# Changing a nanobody against a Bacteroidales acyl carrier protein

The target is an acyl carrier protein from Bacteroidales.

Target sequence: MEFDEIKAIAFMRANSGIDTTAYDDDQLLNIIDIIWDFYEENGLLDIDADEEMDDEEDILDDLVAYATRMLKKDKQAKVDSLHIKPLIEAEIAYEQTLEPS

Starting nanobody, numbered sequentially rather than by an antibody scheme: EVQLVESGGGLVQAGGSLRLSCVASGIGASLRLMAWYRQPPGNERDWVATIIEVGAVYADSVKGRFTVSRDNAKNTLYLQMNSLEPEDTATYYCWDVLRRIWGQGTLVTVSS

Predicted starting complex, target first:
């Protein structure tokens, strides 16, 4: 139901399949913010779940590419590029645990 | 156009097992970020499990009893349901998370 950043970070650490001890909470929060910025810029924040997206696009690849660019521009991010996709997938999996209505 | 079609639902006695399938078809179809949901009669749709590249995450109510897997060669997502209980009675849906595509659902009825 309600997105909780603390729970989201804990979920990412538990479920990404990588060792996240090298990353502090601010680095993981930055990834969360980037994901939500991508949603906003691409019209994915629509609360009406009836609308279908263009299913010919690879949205996950686009999101990973976007996050990679944003993290390279941030001098403090220092996130291994091989970790970006697993962290994103874990964050999105957290979103699925929230009740949709 | 990606389409999801669930199958494998039916009537099963408590303690039994059932395997649901979700076949993805169409141009660009893939099983990268998928979830199972269920809607018990007269209730809201509830999250059951999510599968990502590194594994799967389950709702507490099904953990240890349900297993998600996929067969990429067949573009098929599976939900193996063991030790079924009457409260597992619901219409089960697969969901393509980022494309926001629901399947049509398959009914599972667990009798006591």
């Amino acid at each position: 139901m309600e997105f909780d950043e603390i729970k989201a970070i804990a979920f990412m650490r538990a479920n990404s399949g990588i060792d996240t001890t090298a990353y502090d909470d601010d680095q993981l929060l930055n990834i969360i913010d980037i994901i939500w910025d991508f949603y906003e810029e691409n019209g994915l924040l629509d609360i009406d779940a009836d609308e279908e997206m263009d299913d010919e696009e690879d949205i996950l690849d686009d999101l990973v590419a976007y996050a990679t660019r944003m993290l390279k521009k941030d001098k403090q991010a220092k996130v291994d590029s091989l970790h970006i996709k697993p962290l994103i997938e874990a964050e999105i999996a957290y979103e699925q645990t929230l009740e949709p209505s | 156009e990606v389409q999801l079609v669930e199958s494998g639902g039916g009537l099963v006695q408590a303690g039994g097992s059932l395997r649901l399938s979700c076949v993805a078809s169409g141009i660009g179809a893939s099983l990268r970020l998928m979830a199972w949901y269920r809607q018990p009669p007269g209730n809201e749709r509830d999250w059951v499990a999510t599968i990502i590249e590194v594994g799967a995450v389950y709702a507490d109510s099904v953990k240890g009893r349900f297993t998600v897997s996929r067969d990429n060669a067949k573009n098929t997502l599976y939900l193996q349901m063991n030790s079924l209980e009457p409260e597992d009675t619901a219409t089960y849906y697969c969901w393509d998370v980022l494309r926001r595509i629901w399947g049509q659902g398959t009914l599972v009825t667990v009798s006591s």

Every structure and every effect on binding described here is a computed prediction, not a measurement.

## Arg32Lys and Glu53Asp

With Arg32Lys in CDR1 and Glu53Asp in CDR2, predicted binding improves. Like the arginine, Lys32 forms salt bridges with target Asp58 and Asp61 and rests against Leu60. It also packs against Asp58 and avoids the arginine's close approach to target Lys85, which may ease repulsion.

Asp53 keeps the salt bridge to target Lys85 and the backbone hydrogen bond to Glu89, and now lies against Glu89 despite their like charges. Either change could account for the gain. This mutant becomes the parent, the design that further changes are built on and compared with.

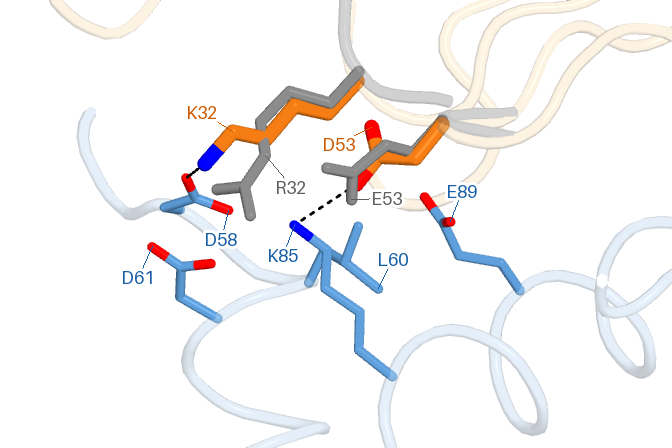
Arg32Lys and Glu53Asp, with old side chains gray, new ones orange, and target Asp58, Leu60, Asp61, Lys85 and Glu89 blue. In every panel, a dashed line is a polar contact in that particular model; the text goes by what most predictions agree on, which may be fewer bonds.

## Lys32Arg and Val97Asp

Predicted affinity for the Lys32Arg, Val97Asp mutant drops sharply. No reliable binding position emerges, so the new contacts are unknown. In the parent, Val97 of CDR3 lies against target Gln96. Since the starting design accommodates Arg32, the likelier problem is a partly buried negative charge facing an acidic target. The parent stays.

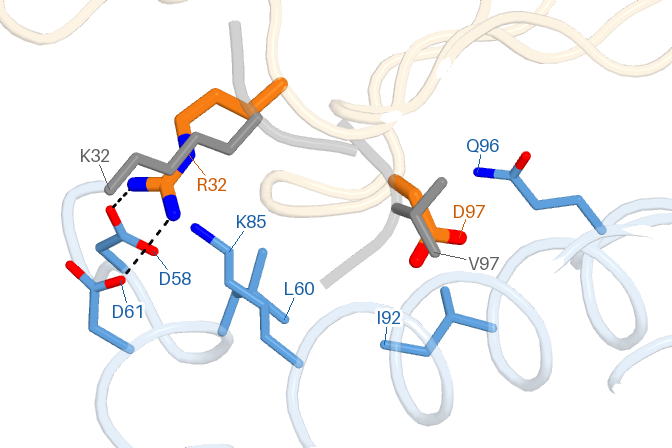
Lys32Arg and Val97Asp with target Asp58, Asp61, Ile92 and Gln96.

## Thr50Leu and Asp53His

Binding after Thr50Leu and Asp53His is predicted to be far weaker, and both CDR2 changes are dropped. The parent's Thr50 touches target Ala93, while its Asp53 pairs with target Lys85. Leucine may crowd the helix and histidine would give up the charge pairing, but the modelled complex is too uncertain to confirm either idea.

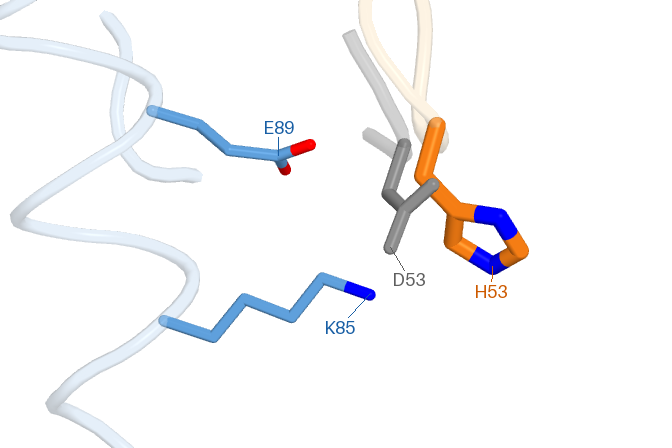
Asp53His, overlaid on the parent's pose, with target Lys85 and Glu89.

## Leu33Phe and Val57Ile

With Leu33Phe and Val57Ile, modelled binding suffers badly. In the parent, Leu33 of CDR1 meets target Ile92, and Val57 of CDR2 meets target Phe11 and Asn15. Both replacements are hydrophobic but larger, which suggests limited room at one or both sites. The mutant cannot be placed reliably and is set aside.

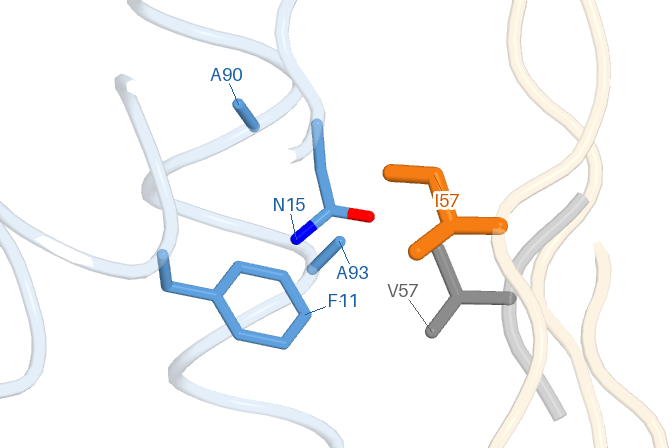
Val57Ile with target Phe11, Asn15, Ala90 and Ala93.

## Thr50Tyr

Predicted affinity for the Thr50Tyr mutant falls steeply. This change alone leaves the nanobody without a dependable binding position. The small threonine sits against target Ala93, and an aromatic ring probably cannot fit so near the helix. Thr50 stays.

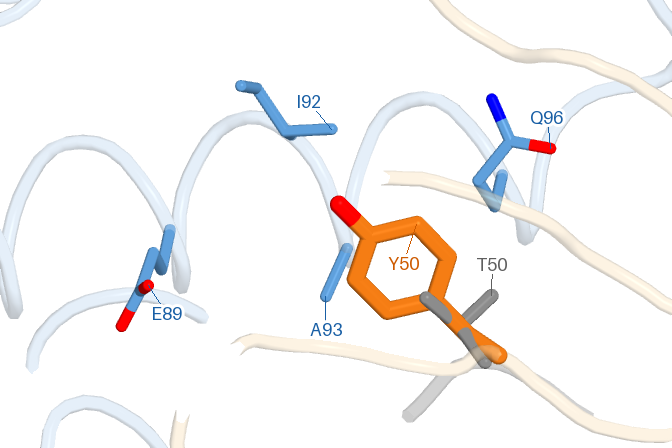
Thr50Tyr with target Glu89, Ile92, Ala93 and Gln96.

## Gly28Ala and Arg99Trp

Binding after Gly28Ala and Arg99Trp is expected to be much weaker. The parent's Gly28, in CDR1, only grazes target Asp55 and Glu56, whereas its Arg99, in CDR3, hydrogen-bonds to the backbone of target Asp55 and Glu57. Tryptophan may suit this acidic loop less than a flexible, positive side chain does, though no trustworthy complex shows which change is responsible. Neither is kept.

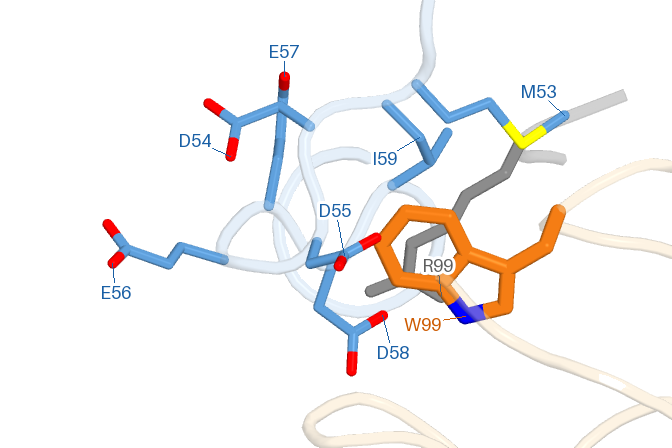
Arg99Trp with the target stretch from Met53 to Ile59.

## Lys32Arg and Leu98Ala

With Lys32Arg and Leu98Ala, predicted binding suffers. Arg32 keeps the salt bridges but again approaches target Lys85. In CDR3, Leu98 nestles against target Ile59, Leu60 and Ile92, whereas Ala98 makes only a backbone hydrogen bond with Ile59.

Lost hydrophobic packing and renewed repulsion could both contribute. Contacts also shift elsewhere, including a new salt bridge from Arg99 to target Asp58, but the parent stays.

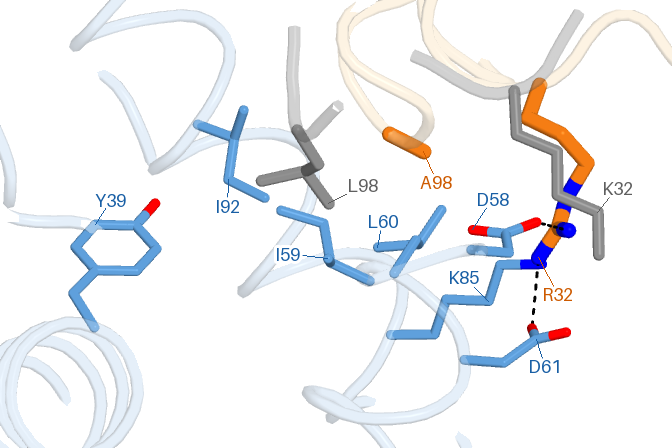
Lys32Arg and Leu98Ala with target Asp58, Ile59, Leu60, Asp61, Lys85 and Ile92.

## Leu98Phe and Arg100Thr

Predicted affinity for the Leu98Phe, Arg100Thr mutant goes down. Phe98 reaches the same hydrophobic residues as leucine. Thr100, however, loses the arginine's hydrogen bond to the backbone of target Leu44 and finds no lasting partner. Lys32 also leaves target Leu60, and Arg99 loses its bond to target Glu57. The threonine may be too short, or the ring may displace its neighbours. Both changes are dropped.

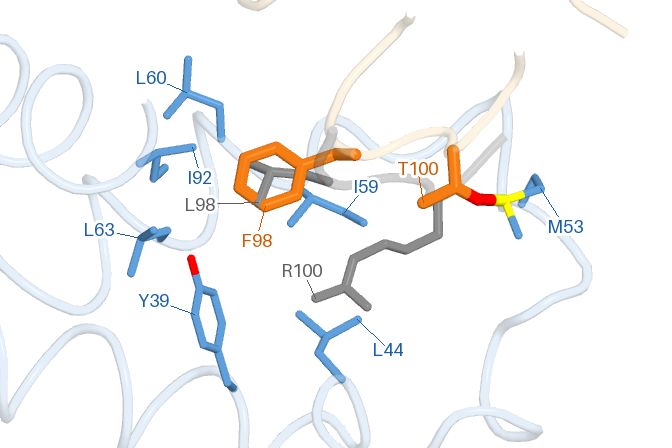
Leu98Phe and Arg100Thr with target Leu44, Ile59, Leu60 and Ile92.

## Ile52Leu and Leu98Arg

Binding after Ile52Leu and Leu98Arg is computed to be far weaker, and the parent stands. Arginine would bring a charge to the hydrophobic patch that Leu98 covers, while altered branching at binder position 52 could disturb packing against target Glu89. These are inferences from the parent, because the mutant's placement is uncertain.

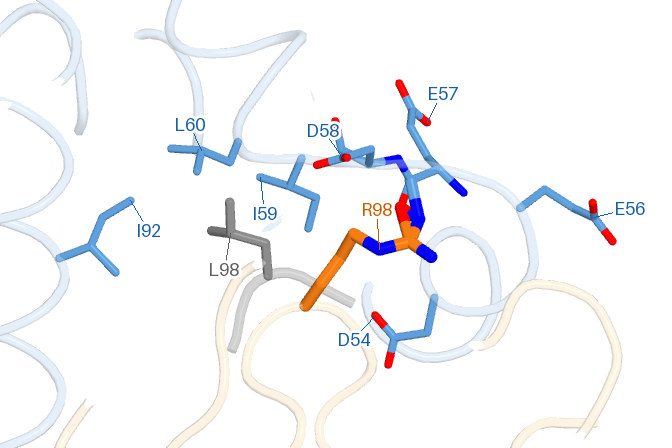
Leu98Arg with target Asp58, Ile59, Leu60 and Ile92.

## Leu33Ile

With Leu33Ile, predicted binding improves. Leucine touches only target Ile92, while isoleucine also reaches Leu60 and Glu89. These side chains are the same size, so the gain probably comes from shape: branching nearer the backbone seems to fit this surface better.

The gain comes even though Lys32 loses its salt bridge to target Asp61 and its packing against Asp58, and Arg99 loses its bond to target Glu57. Ile33 joins the parent.

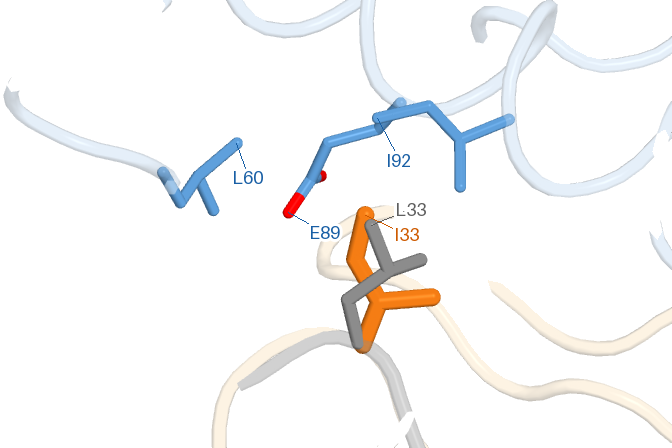
Leu33Ile with target Leu60, Glu89 and Ile92.

## Asp53Glu and Val54Ala

Predicted affinity for the Asp53Glu, Val54Ala mutant goes up. The restored Glu53 keeps the backbone hydrogen bond to target Glu89 but lacks the aspartate's packing there and its salt bridge to Lys85. Val54 touches target Ser16 and Gly17, and Ala54 only Ser16. Meanwhile, Ile52 gains contact with target Ala90.

A smaller residue at position 54 may let CDR2 settle against the helix, although neither change is tested alone. Both are carried forward.

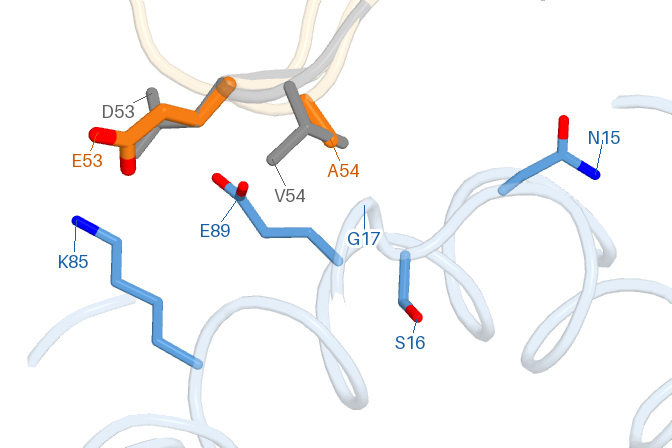
Asp53Glu and Val54Ala with target Asn15, Ser16, Gly17, Lys85 and Glu89.

## Ile52Tyr and Arg100Trp

Binding after Ile52Tyr and Arg100Trp is predicted to be much weaker. Tyr52 gives up target Ala90, reaches Ala93 and hydrogen-bonds to the Asn15 backbone. Trp100 leans on target Met53 in place of the arginine's hold on Leu44. Elsewhere, framework Tyr37 loses its bond to the backbone of target Gln96, and Val57 leaves target Asn15. The large rings seem to gain contacts at the expense of existing ones, and neither is kept.

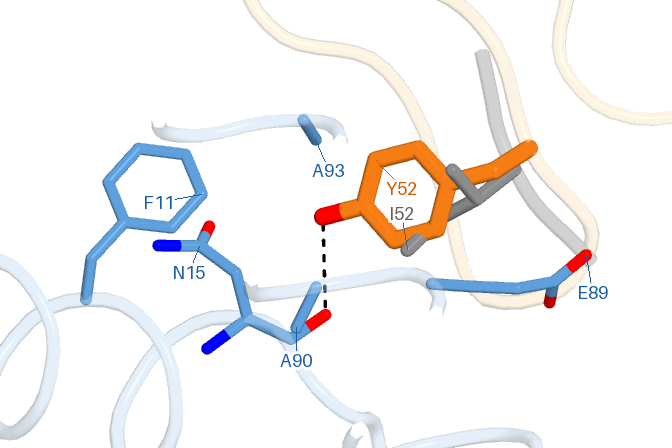
Ile52Tyr with target Phe11, Asn15, Glu89, Ala90 and Ala93.

## Ile27Val and Gly28Glu

With Ile27Val and Gly28Glu, modelled binding is essentially unaffected. Val27 lies against target Glu56 as isoleucine does, and position 28 goes from brushing target Asp55 to brushing Glu56. Lys32 regains its salt bridge to target Asp61 without a net benefit. This end of CDR1 appears peripheral, and the parent is unchanged.

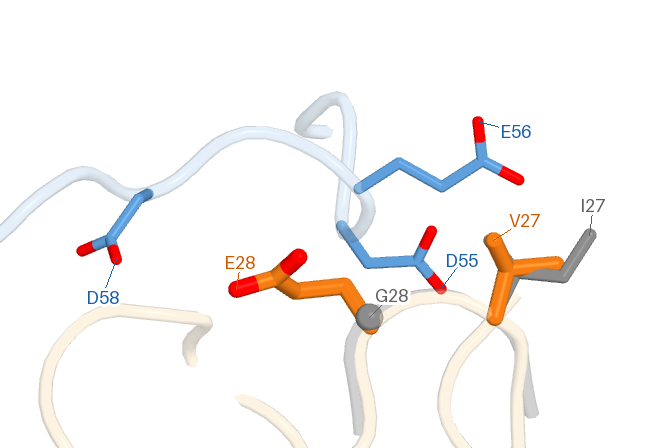
Ile27Val and Gly28Glu with target Asp55, Glu56 and Asp58.

## Val97Ile

Predicted affinity for the Val97Ile mutant goes down. Isoleucine still meets target Gln96, but hydrogen bonds to the target backbone disappear, from Tyr37 to Gln96 and from Arg99 to Asp55. An extra carbon may be enough to nudge the surfaces apart. Val97 stays.

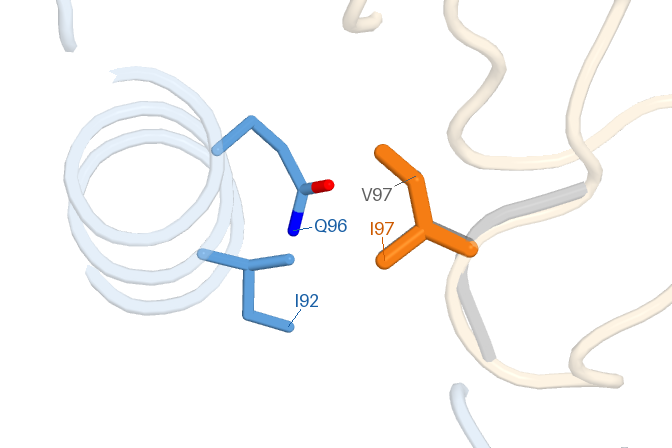
Val97Ile with target Ile92 and Gln96.

## Arg99Phe

Binding after Arg99Phe is expected to be weaker. The ring still rests on target Asp55 but cannot donate the arginine's hydrogen bond. Although Lys32 recovers target Asp61, Leu98 loses target Ile59 and Ile92, and Tyr37 loses its bond to the side chain of target Gln96. Arg99 may therefore help hold CDR3 in place, and it is retained.

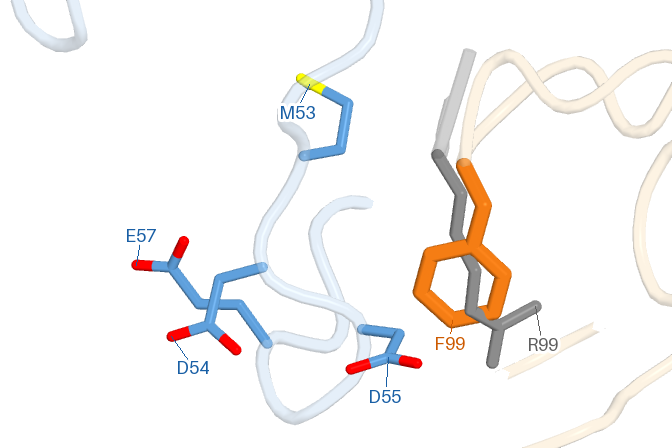
Arg99Phe with target Met53, Asp54, Asp55 and Glu57.

## Val57Phe and Arg100Lys

With Val57Phe and Arg100Lys, predicted binding suffers severely. Phe57 keeps target Phe11 and Asn15 and adds Ala93, while Ile52 loses target Ala90. Lys100 touches target Leu44 without the arginine's hydrogen bond to its backbone. Crowding around CDR2, the missing bond or both may outweigh a recovered salt bridge from Glu53 to target Lys85. The parent stays.

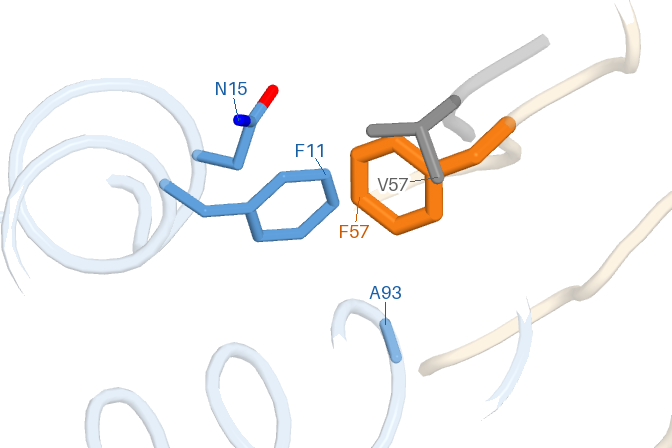
Val57Phe with target Phe11, Asn15 and Ala93.

## The resulting design: Arg32Lys, Leu33Ile and Val54Ala

The best design overall carries Arg32Lys, Leu33Ile and Val54Ala, with position 53 back at its original glutamate. Its modelled interface is confident, and its predicted binding is far stronger than that of the starting nanobody.

Final sequence: EVQLVESGGGLVQAGGSLRLSCVASGIGASLKIMAWYRQPPGNERDWVATIIEAGAVYADSVKGRFTVSRDNAKNTLYLQMNSLEPEDTATYYCWDVLRRIWGQGTLVTVSS

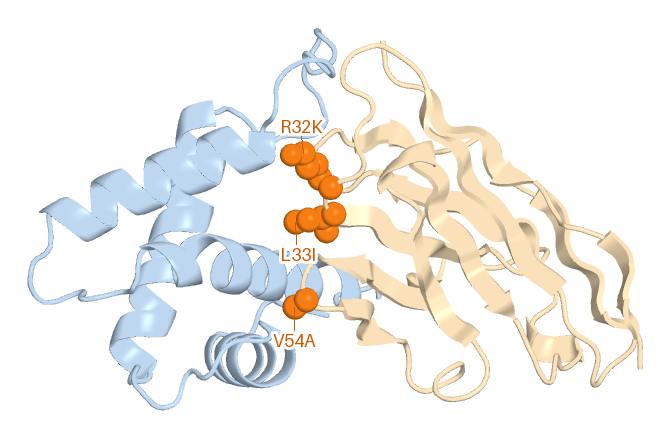
The whole final complex, with the target pale blue, the nanobody pale orange, and side chains that differ from the start as orange spheres.

## What this target wants from a binder

The predictions favor medium-sized aliphatic side chains over the target's Ile59, Leu60 and Ile92 patch, supplied by binder Ile33 and Leu98. Along the target helix from Glu89 to Thr97, they favor compact residues at binder Thr50, Ile52 and Val97, supported by framework Tyr37 and Trp47. Binder Ala54 and Val57 likewise offer modest side chains to target Phe11, Asn15 and Ser16.

Along the target's acidic loops, the favored residues are positive hydrogen-bond donors: Lys32 pairs with target Asp58, while Arg99 and Arg100 reach the backbone of target Asp55 and Leu44, respectively. Salt bridges to target Asp61 and Lys85 appear dispensable, and binder positions 27 and 28 allow some variation.

The predictions argue most directly against added bulk at binder positions 50 and 97 and an aromatic replacement for Arg99. With less certainty, because the changes come in pairs, they also discourage rings at 33, 52 or 57, charge at 97 or 98, and replacing Leu98 or Arg100. They favor refining the fit over adding contacts with larger side chains.